The site on the anti-sigma factor antagonist posed a problem of mixed chemistry. Its largely helical surface combined leucine, valine, isoleucine and methionine side chains with small hydroxyl-bearing residues and positively charged lysine and arginine. A binder had to cover nonpolar surface without leaving the neighbouring polar groups deprived of both water and a partner.

Target sequence: MQKSVMGDVVKFVIPEELELTNAQQIKKMIYEDAFEKGFKKVILDFSKTKYIDSTGLGVMVAIHKQALMNAGAVVFLHLDSNIKNLLKMTALDRILNIYDNEEEAVEFLNK

The starting design was a helical minibinder of 88 residues: SKKLREIIEAIAKFIDALKEAKEKGASQEDIKKILKDAAKRLPSLSSEDGPIVIRFVKGLIKNGPSFSIDDIIFLFEALLEQLKKEEQ

The two are predicted to dock like this:
């Protein structure tokens, strides 16, 4: 899983699928490489992601919650329309921080 | 609005019910029953927020095995805070 650091912001590129078979491993990698290292500002980049199941939704919520508990935030960047519709159908779009522009995502995180 | 306030109060009661269930060691089936009761007791609302709340609860029921009780409580609390901001 691709990782980059931009000052106090860490970015992870999510693979083509976030689902039952890989969701816990991806969550573990983000916890270890962001939260355990003291990062409070996280970008999850979904530009490559085509599919998310209910387990993947659970991981997105868990990371969102953990970032808030750490007095930080996570942004969900570049969600495709099908995934945005899934979030809208579950009303998670009202809770999660969703952006289509990385500069705006960084601006939000630096508030 | 009067209907938004009723929704806020109902969500607060469901949060309390979920916290009590957590303290008592409720099973996943007990949690699912609480969520189904929430779906039945929320009025069919004419406001934009009513359908959003109903979609939220139904989404939790559909995806419930993927969410811990702590995550469900968190999501309800986040939704409640969002609705309170809209009331103002």
């Amino acid at each position: 899983m691709q990782k980059s650091v931009m000052g106090d912001v860490v970015k992870f590129v999510i693979p083509e699928e976030l689902e039952l078979t890989n969701a816990q491993q991806i969550k573990k990698m983000i916890y270890e490489d962001a939260f355990e290292k003291g990062f409070k500002k996280v970008i999850l980049d979904f530009s490559k992601t085509k599919y998310i199941d209910s387990t993947g939704l659970g991981v997105m919520v868990a990371i969102h919650k953990q970032a808030l508990m750490n007095a930080g935030a996570v942004v969900f960047l570049h969600l495709d329309s099908n995934i945005k519709n899934l979030l809208k159908m579950t009303a998670l779009d009202r809770i999660l921080n969703i952006y289509d522009n990385e500069e705006e995502a960084v601006e939000f995180l630096n508030k | 609005s009067k209907k938004l306030r009723e929704i806020i109060e109902a969500i607060a009661k469901f949060i309390d019910a979920l916290k009590e269930a957590k303290e008592k060691g409720a099973s996943q089936e007990d949690i699912k029953k609480i969520l189904k009761d929430a779906a039945k007791r929320l009025p069919s609302l004419s406001s934009e927020d009513g359908p959003i709340v109903i979609r939220f609860v139904k989404g939790l029921i559909k995806n419930g095995p993927s969410f811990s009780i702590d995550d469900i409580i968190f999501l309800f609390e986040a939704l409640l805070e969002q609705l309170k901001k809209e009331e103002q």

All structures and binding effects described here were computed rather than measured, and they could be mistaken. Each mutant was made from the best design at that point, called the template.

## Mutant 1: Phe74Leu, Leu75Tyr, Glu86Arg

In binder helix 4, Phe74 lay against target His64, Lys65 and Leu68, Leu75 against target Val61, Leu92 and Ile95, and Glu86 formed a salt bridge with target Arg94. Together, Phe74Leu, Leu75Tyr and Glu86Arg were predicted to be roughly affinity-neutral, and the template was kept.

The binder shifted, bringing Leu74 onto target Gly58, Val61 and Ala62, while Tyr75 retained target Val61 and Leu92. The salt bridges from binder positions 71 and 86 were lost. The rearranged packing may have offset those losses.

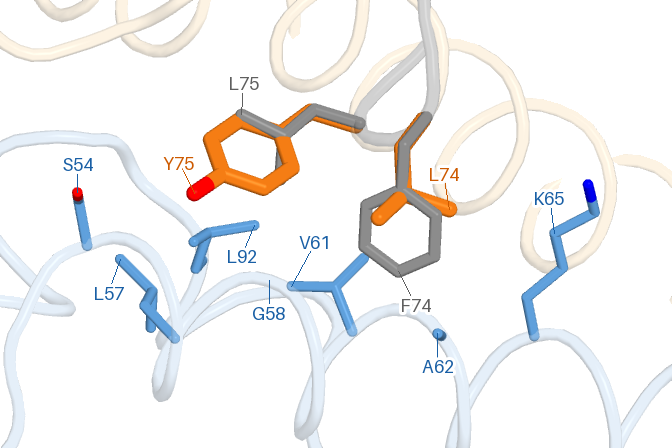
Phe74Leu and Leu75Tyr near target Val61, Lys65 and Leu92, with the old binder laid onto the new pose, old side chains in gray, new ones in orange and target residues in blue. In every panel, a dashed line is a polar contact in that particular model; the discussion ignores those that don't recur across predictions.

## Mutant 2: Phe56Leu, Gly59Leu, Gln82Ile

In binder helix 3, Phe56 rested on target Ala91 and Gly59 grazed target Thr90, while Gln82 in helix 4 scarcely reached target Arg94. Once Phe56Leu, Gly59Leu and Gln82Ile were in the sequence, predicted affinity was far higher, and this mutant became the template.

Leu59 now covered target Thr90 and Leu92, Ile82 lay along target Arg94, and binder Asn63 gained a hydrogen bond to target Ser54. Leu56 made only glancing contact. Added nonpolar burial probably helped, as may replacing a flexible glycine within a helix, but the individual contributions were not separated.

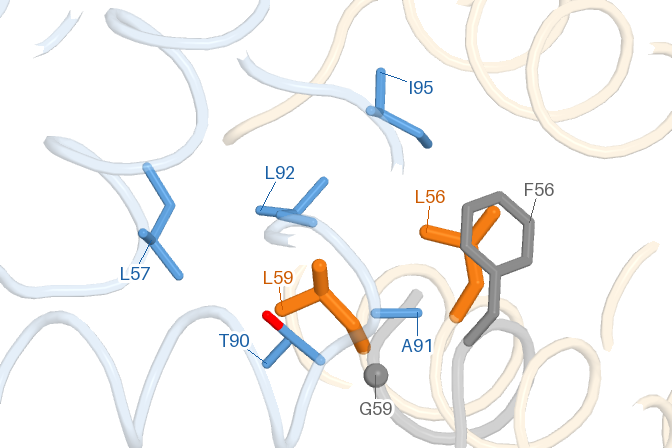
Phe56Leu and Gly59Leu beside target Thr90, Ala91 and Leu92.

## Mutant 3: Glu87Asn

Glu87, at the end of binder helix 4, had no persistent contact with the target. With Glu87Asn in place, the binder approximately matched the template in predicted affinity, and the substitution was dropped. The asparagine also found no partner.

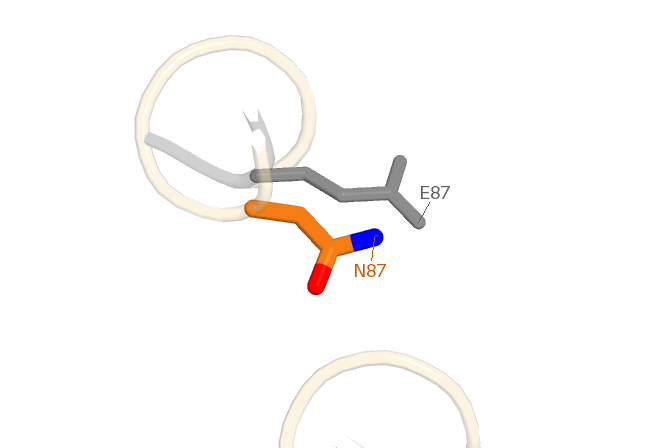
Glu87Asn, with no target residue near enough to draw.

## Mutant 4: Asp71Ala, Leu75Arg

In binder helix 4, Asp71 touched target Val61 and paired with target Lys65, while Leu75 contacted target Val61 and Ile95. The Asp71Ala and Leu75Arg variant was computed to be strongly affinity-reducing and was discarded.

No reliable binding arrangement emerged. Placing a charged arginine on a nonpolar patch was a plausible cause, although removal of the salt bridge could have contributed.

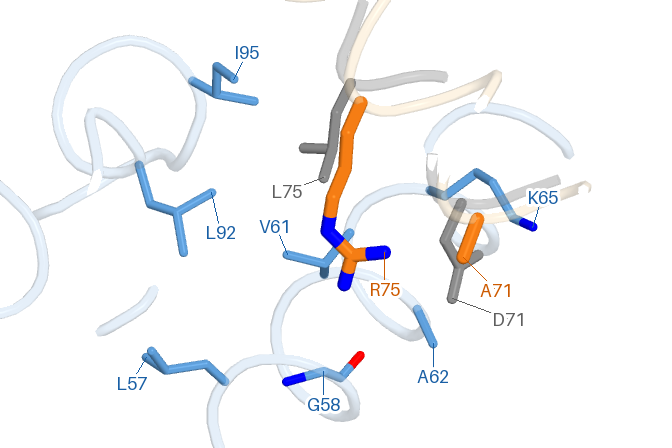
Leu75Arg and Asp71Ala laid onto the template's pose, near target Val61, Lys65, Leu92 and Ile95.

## Mutant 5: Arg5Asp

Arg5 sat in binder helix 1, away from the interface. After Arg5Asp was introduced, expected affinity was essentially unchanged, and the template stood. The charge reversal was probably too remote for the target to sense.

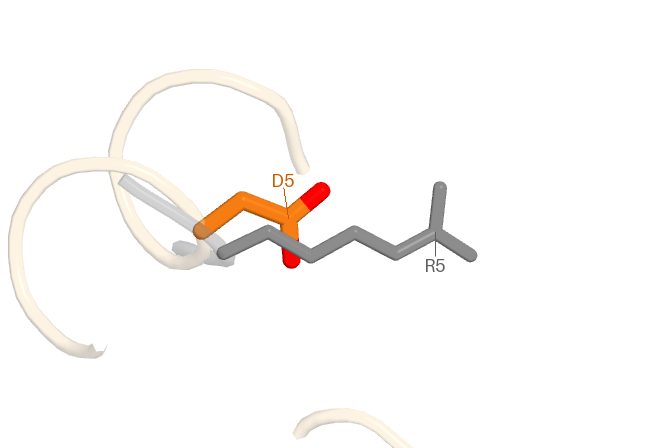
Arg5Asp, with no target residue in drawing range.

## Mutant 6: Ile52Ala, Ser66His, Leu75Met

In binder helix 3, Ile52 contacted target Ala91 and Arg94, and Ser66 hydrogen-bonded to target Ser54; in helix 4, Leu75 met target Val61 and Ile95. Carrying Ile52Ala, Ser66His and Leu75Met, the binder was modelled as about level with the template, which was retained.

Ala52 kept only target Ala91, His66 hydrogen-bonded to target Thr55, and Met75 spanned target Val61, Leu92 and Ile95. Binder Leu56 took over target Thr90 and Leu92 from Leu59, and binder Phe67 lost target Val61. Contacts appeared to have been exchanged without net gain.

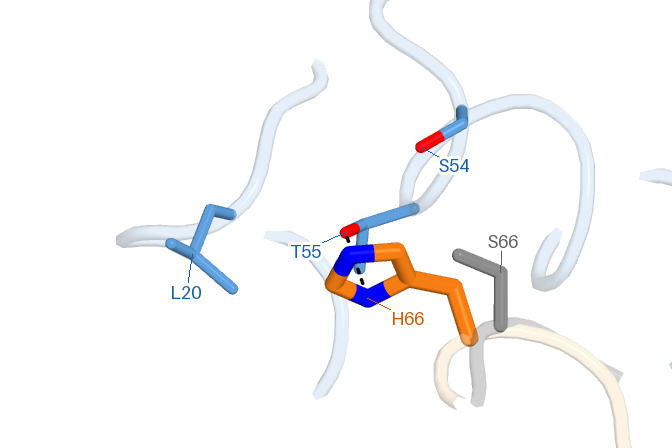
Ser66His beside target Leu20, Ser54 and Thr55.

## Mutant 7: Lys32Arg, Ser44Lys

Neither Lys32 in binder helix 2 nor Ser44 in a binder loop engaged the target. Lys32Arg with Ser44Lys was a nearly affinity-neutral change in the prediction and was not carried forward. Both new side chains remained outside the interface.

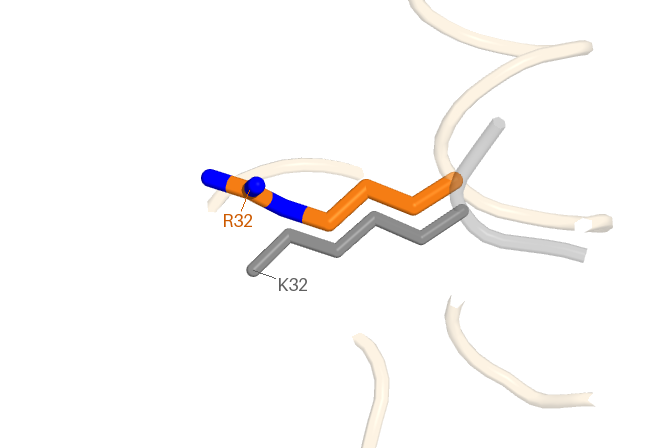
Lys32Arg, with no target residue close enough to show.

## Mutant 8: Ile52Leu, Arg55Met, Phe74His

Binder Ile52 touched target Ala91 and Arg94, Arg55 in the same helix leaned on target Met89, and Phe74 covered target His64, Lys65 and Leu68. Once Ile52Leu, Arg55Met and Phe74His were present, predicted affinity was far lower, and the template was kept.

The binder could not be placed with confidence. The smaller, more polar histidine may have been a poor replacement for the phenyl ring, but either helix 3 substitution could have shared responsibility.

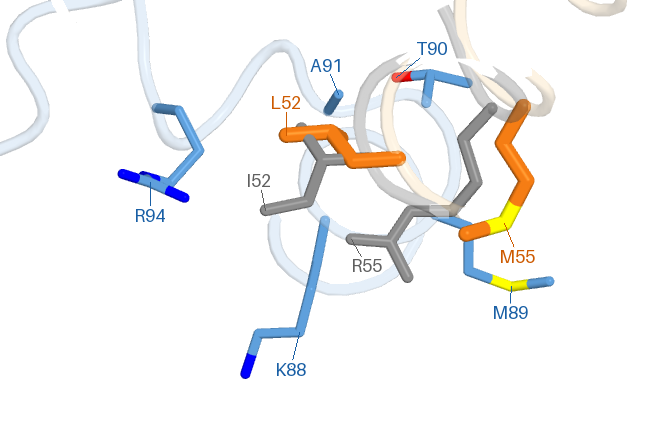
Ile52Leu and Arg55Met laid onto the template's pose, near target Met89, Ala91 and Arg94.

## Mutant 9: Arg55Lys, Pro65Glu

In binder helix 3, Arg55 contacted target Met89, whereas Pro65 had no stable target partner. With Arg55Lys and Pro65Glu in place, the binder was predicted to outperform the template and replaced it.

Lys55 reached target Thr90 as well as Met89, and Glu65 stayed off the interface. The slimmer lysine may have fitted better, or replacing proline with glutamate may have steadied the helix and complemented the site's positive charge. Neither substitution was tested alone.

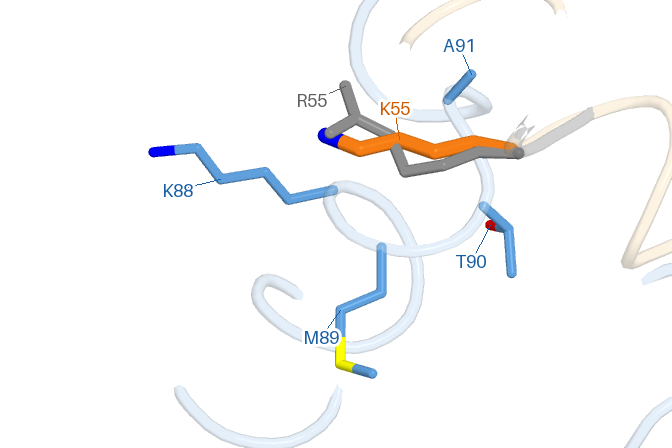
Arg55Lys beside target Lys88, Met89, Thr90 and Ala91.

## Mutant 10: Lys62Asn

Lys62 in binder helix 3 made no lasting target contact. Lys62Asn was computed to be about affinity-neutral and was not adopted. The asparagine was equally unengaged, suggesting a tolerant position on an interface helix.

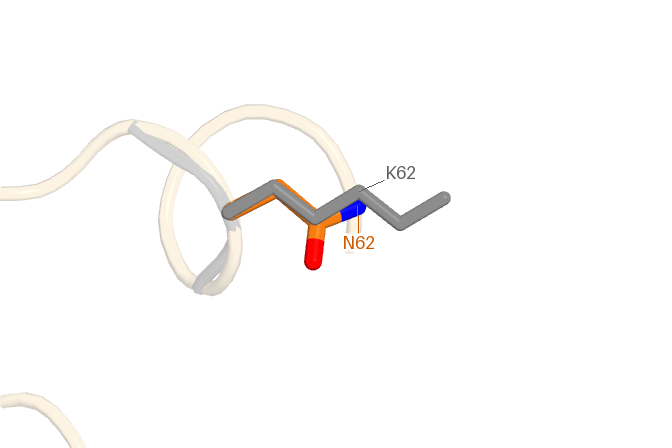
Lys62Asn, with no target residue near enough to appear.

## Mutant 11: Asp70Arg, Leu75Arg

In binder helix 4, Asp70 only brushed target Lys65, while Leu75 rested on target Val61 and Ile95. Once Asp70Arg and Leu75Arg were in the sequence, modelled affinity fell sharply, and the mutant was rejected.

No dependable complex was obtained. Leu75Arg was shared with mutant 4, strengthening the inference that this patch disfavored charge. However, binder Arg70 might also have repelled target Lys65.

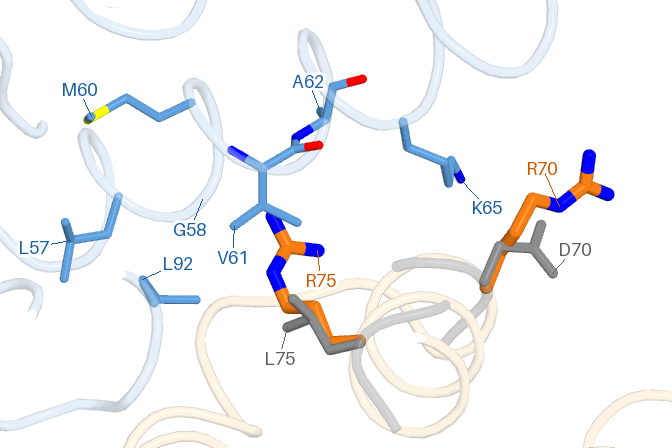
Leu75Arg and Asp70Arg laid onto the template's pose, near target Val61, Lys65 and Leu92.

## Mutant 12: Ala78Ser

Ala78 in binder helix 4 sat against target Ile95. With Ala78Ser, the binder roughly equalled the template in predicted affinity, and alanine was retained. Serine preserved the contact, probably because it was similarly small.

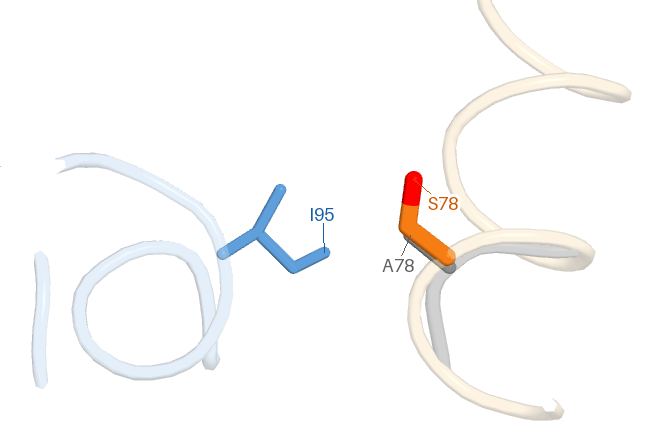
Ala78Ser beside target Ile95.

## Mutant 13: Leu59Asn, Ser66Gly, Glu86Leu

Binder Leu59 covered target Thr90 and Leu92, Ser66 hydrogen-bonded to target Ser54, and Glu86 paired with target Arg94. The combination of Leu59Asn, Ser66Gly and Glu86Leu was predicted to be strongly affinity-reducing and was discarded.

Asn59 kept only target Thr90, Gly66 lost the hydrogen bond, and Leu86 left the interface. Binder Asn63 also lost its hydrogen bond to target Ser54, and Lys55 its contact with target Thr90, although Leu75 gained target Leu92. Since mutant 1 had tolerated losing the Glu86 salt bridge, reduced nonpolar cover and a more flexible helix 3 seemed the likelier causes.

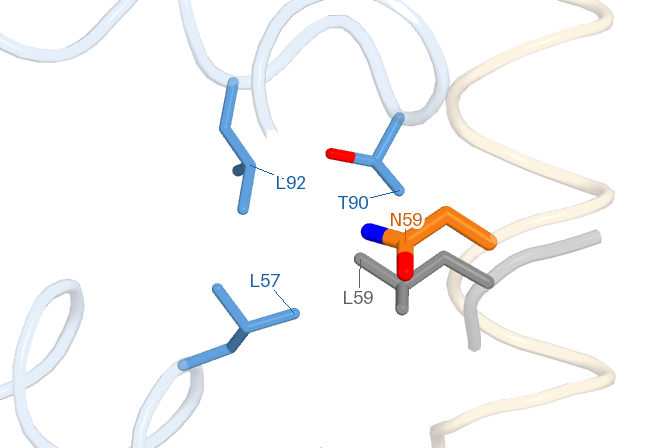
Leu59Asn beside target Leu57, Thr90 and Leu92.

## Mutant 14: Phe67Ala, Leu75Val

Phe67, in the loop between binder helices 3 and 4, lay across target Leu57, Gly58 and Val61, and Leu75 met target Val61 and Ile95. After Phe67Ala and Leu75Val were introduced, expected affinity was much lower, and the template stood.

The binder's placement became uncertain. Both substitutions shortened nonpolar side chains around target Val61, suggesting that hydrophobic character was insufficient without the bulk to reach the surface.

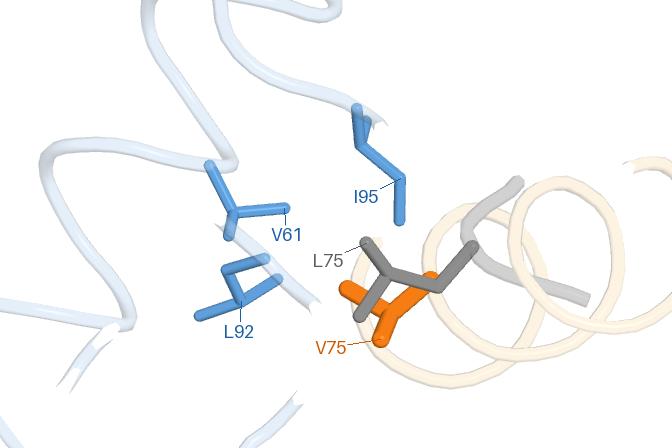
Leu75Val with target Val61, Leu92 and Ile95.

## Mutant 15: Ser66Tyr, Phe67Asn

Binder Ser66 hydrogen-bonded to target Ser54, and Phe67 covered target Leu57, Gly58 and Val61. With Ser66Tyr and Phe67Asn in place, the binder was predicted to underperform the template by a wide margin and was set aside.

No well-defined pose was found. Position 66 had accommodated histidine in mutant 6, so suspicion fell mainly on losing the Phe67 ring, which suited the flat surface at a target glycine. Crowding by tyrosine was not excluded.

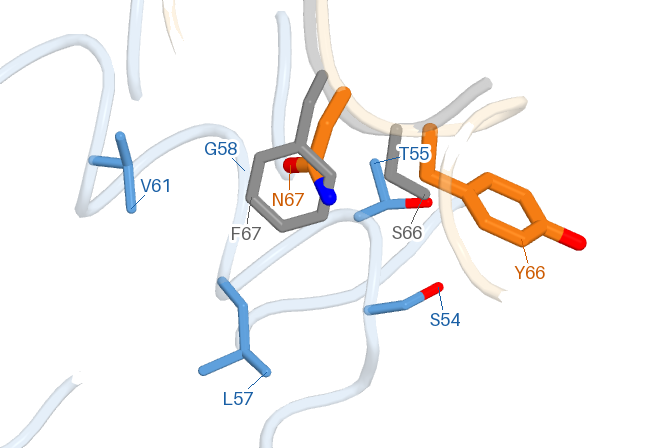
Ser66Tyr and Phe67Asn laid onto the template's pose, near target Ser54, Leu57, Gly58 and Val61.

## Mutant 16: Pro51Glu

Pro51, early in binder helix 3, had no sustained target contact. For the modelled complex, Pro51Glu was an affinity-enhancing change, and the mutant became the template.

Glu51 did not engage the target either, so contacts did not explain the gain. Altered helix geometry or long-range attraction to the basic site were possibilities.

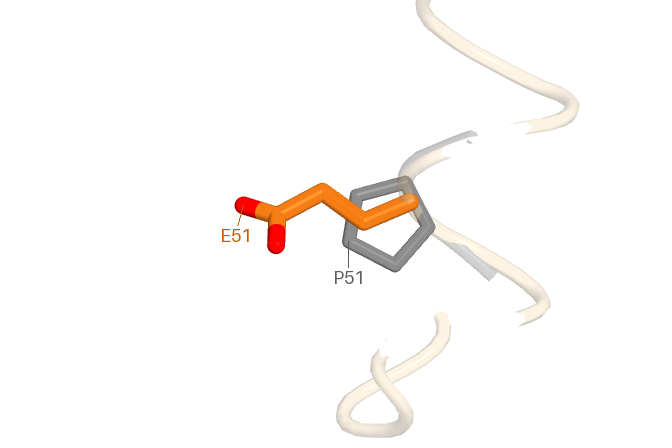
Pro51Glu, with no target residue close enough to draw.

## Mutant 17: Phe74Met

Phe74 in binder helix 4 lay against target His64, Lys65 and Leu68. Once Phe74Met was in the sequence, predicted affinity was lower, and phenylalanine was retained.

Met74 kept target His64 and Lys65 but lost Leu68, while binder Ser66 gained a hydrogen bond to the backbone of target Ser54. The broad, rigid ring probably covered this patch better than a flexible chain. Leucine had been tolerated here, but alongside other substitutions and in a shifted pose.

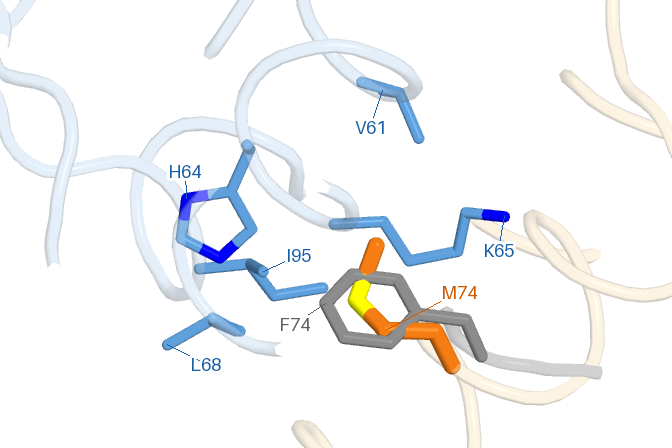
Phe74Met beside target His64, Lys65 and Leu68.

## The resulting design and the target's preferences

Mutant 16 was the best design overall and was predicted to bind far better than the starting design. It carried Pro51Glu, Arg55Lys, Phe56Leu, Gly59Leu, Pro65Glu and Gln82Ile.

Final sequence: SKKLREIIEAIAKFIDALKEAKEKGASQEDIKKILKDAAKRLPSLSSEDGEIVIKLVKLLIKNGESFSIDDIIFLFEALLEILKKEEQ

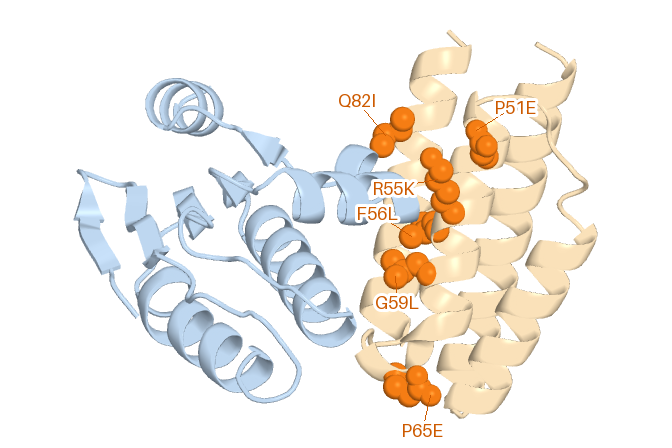
The final complex, with the target in pale blue, the binder in pale orange and side chains that differ from the start as orange spheres.

The predictions favored a substantial nonpolar centre on the binder: Phe67 over target Leu57, Gly58 and Val61, Phe74 over target His64, Lys65 and Leu68, and Leu75 over target Val61, Leu92 and Ile95. Methionine and tyrosine were also tolerated at position 75 in combined mutants. Aliphatic side chains extended the cover, with Leu59 on target Thr90 and Leu92, and Ile52 and Ile82 along target Arg94. A small residue sufficed at binder position 78, opposite target Ile95.

Around this centre, the favored binder offered hydrogen bonds from Asn63 and Ser66 to target Ser54, Lys55 against target Met89 and Thr90, and carboxylates at positions 71 and 86 for target Lys65 and Arg94, although none was tested alone. Away from direct contact, glutamate was preferred to proline at binder position 51, and possibly at 65, while the other substitutions made little difference.

The predictions disfavored methionine at binder position 74. They weighed most heavily against combinations that put arginine at 75, removed the ring at 67, or placed a polar residue at 59 or 74.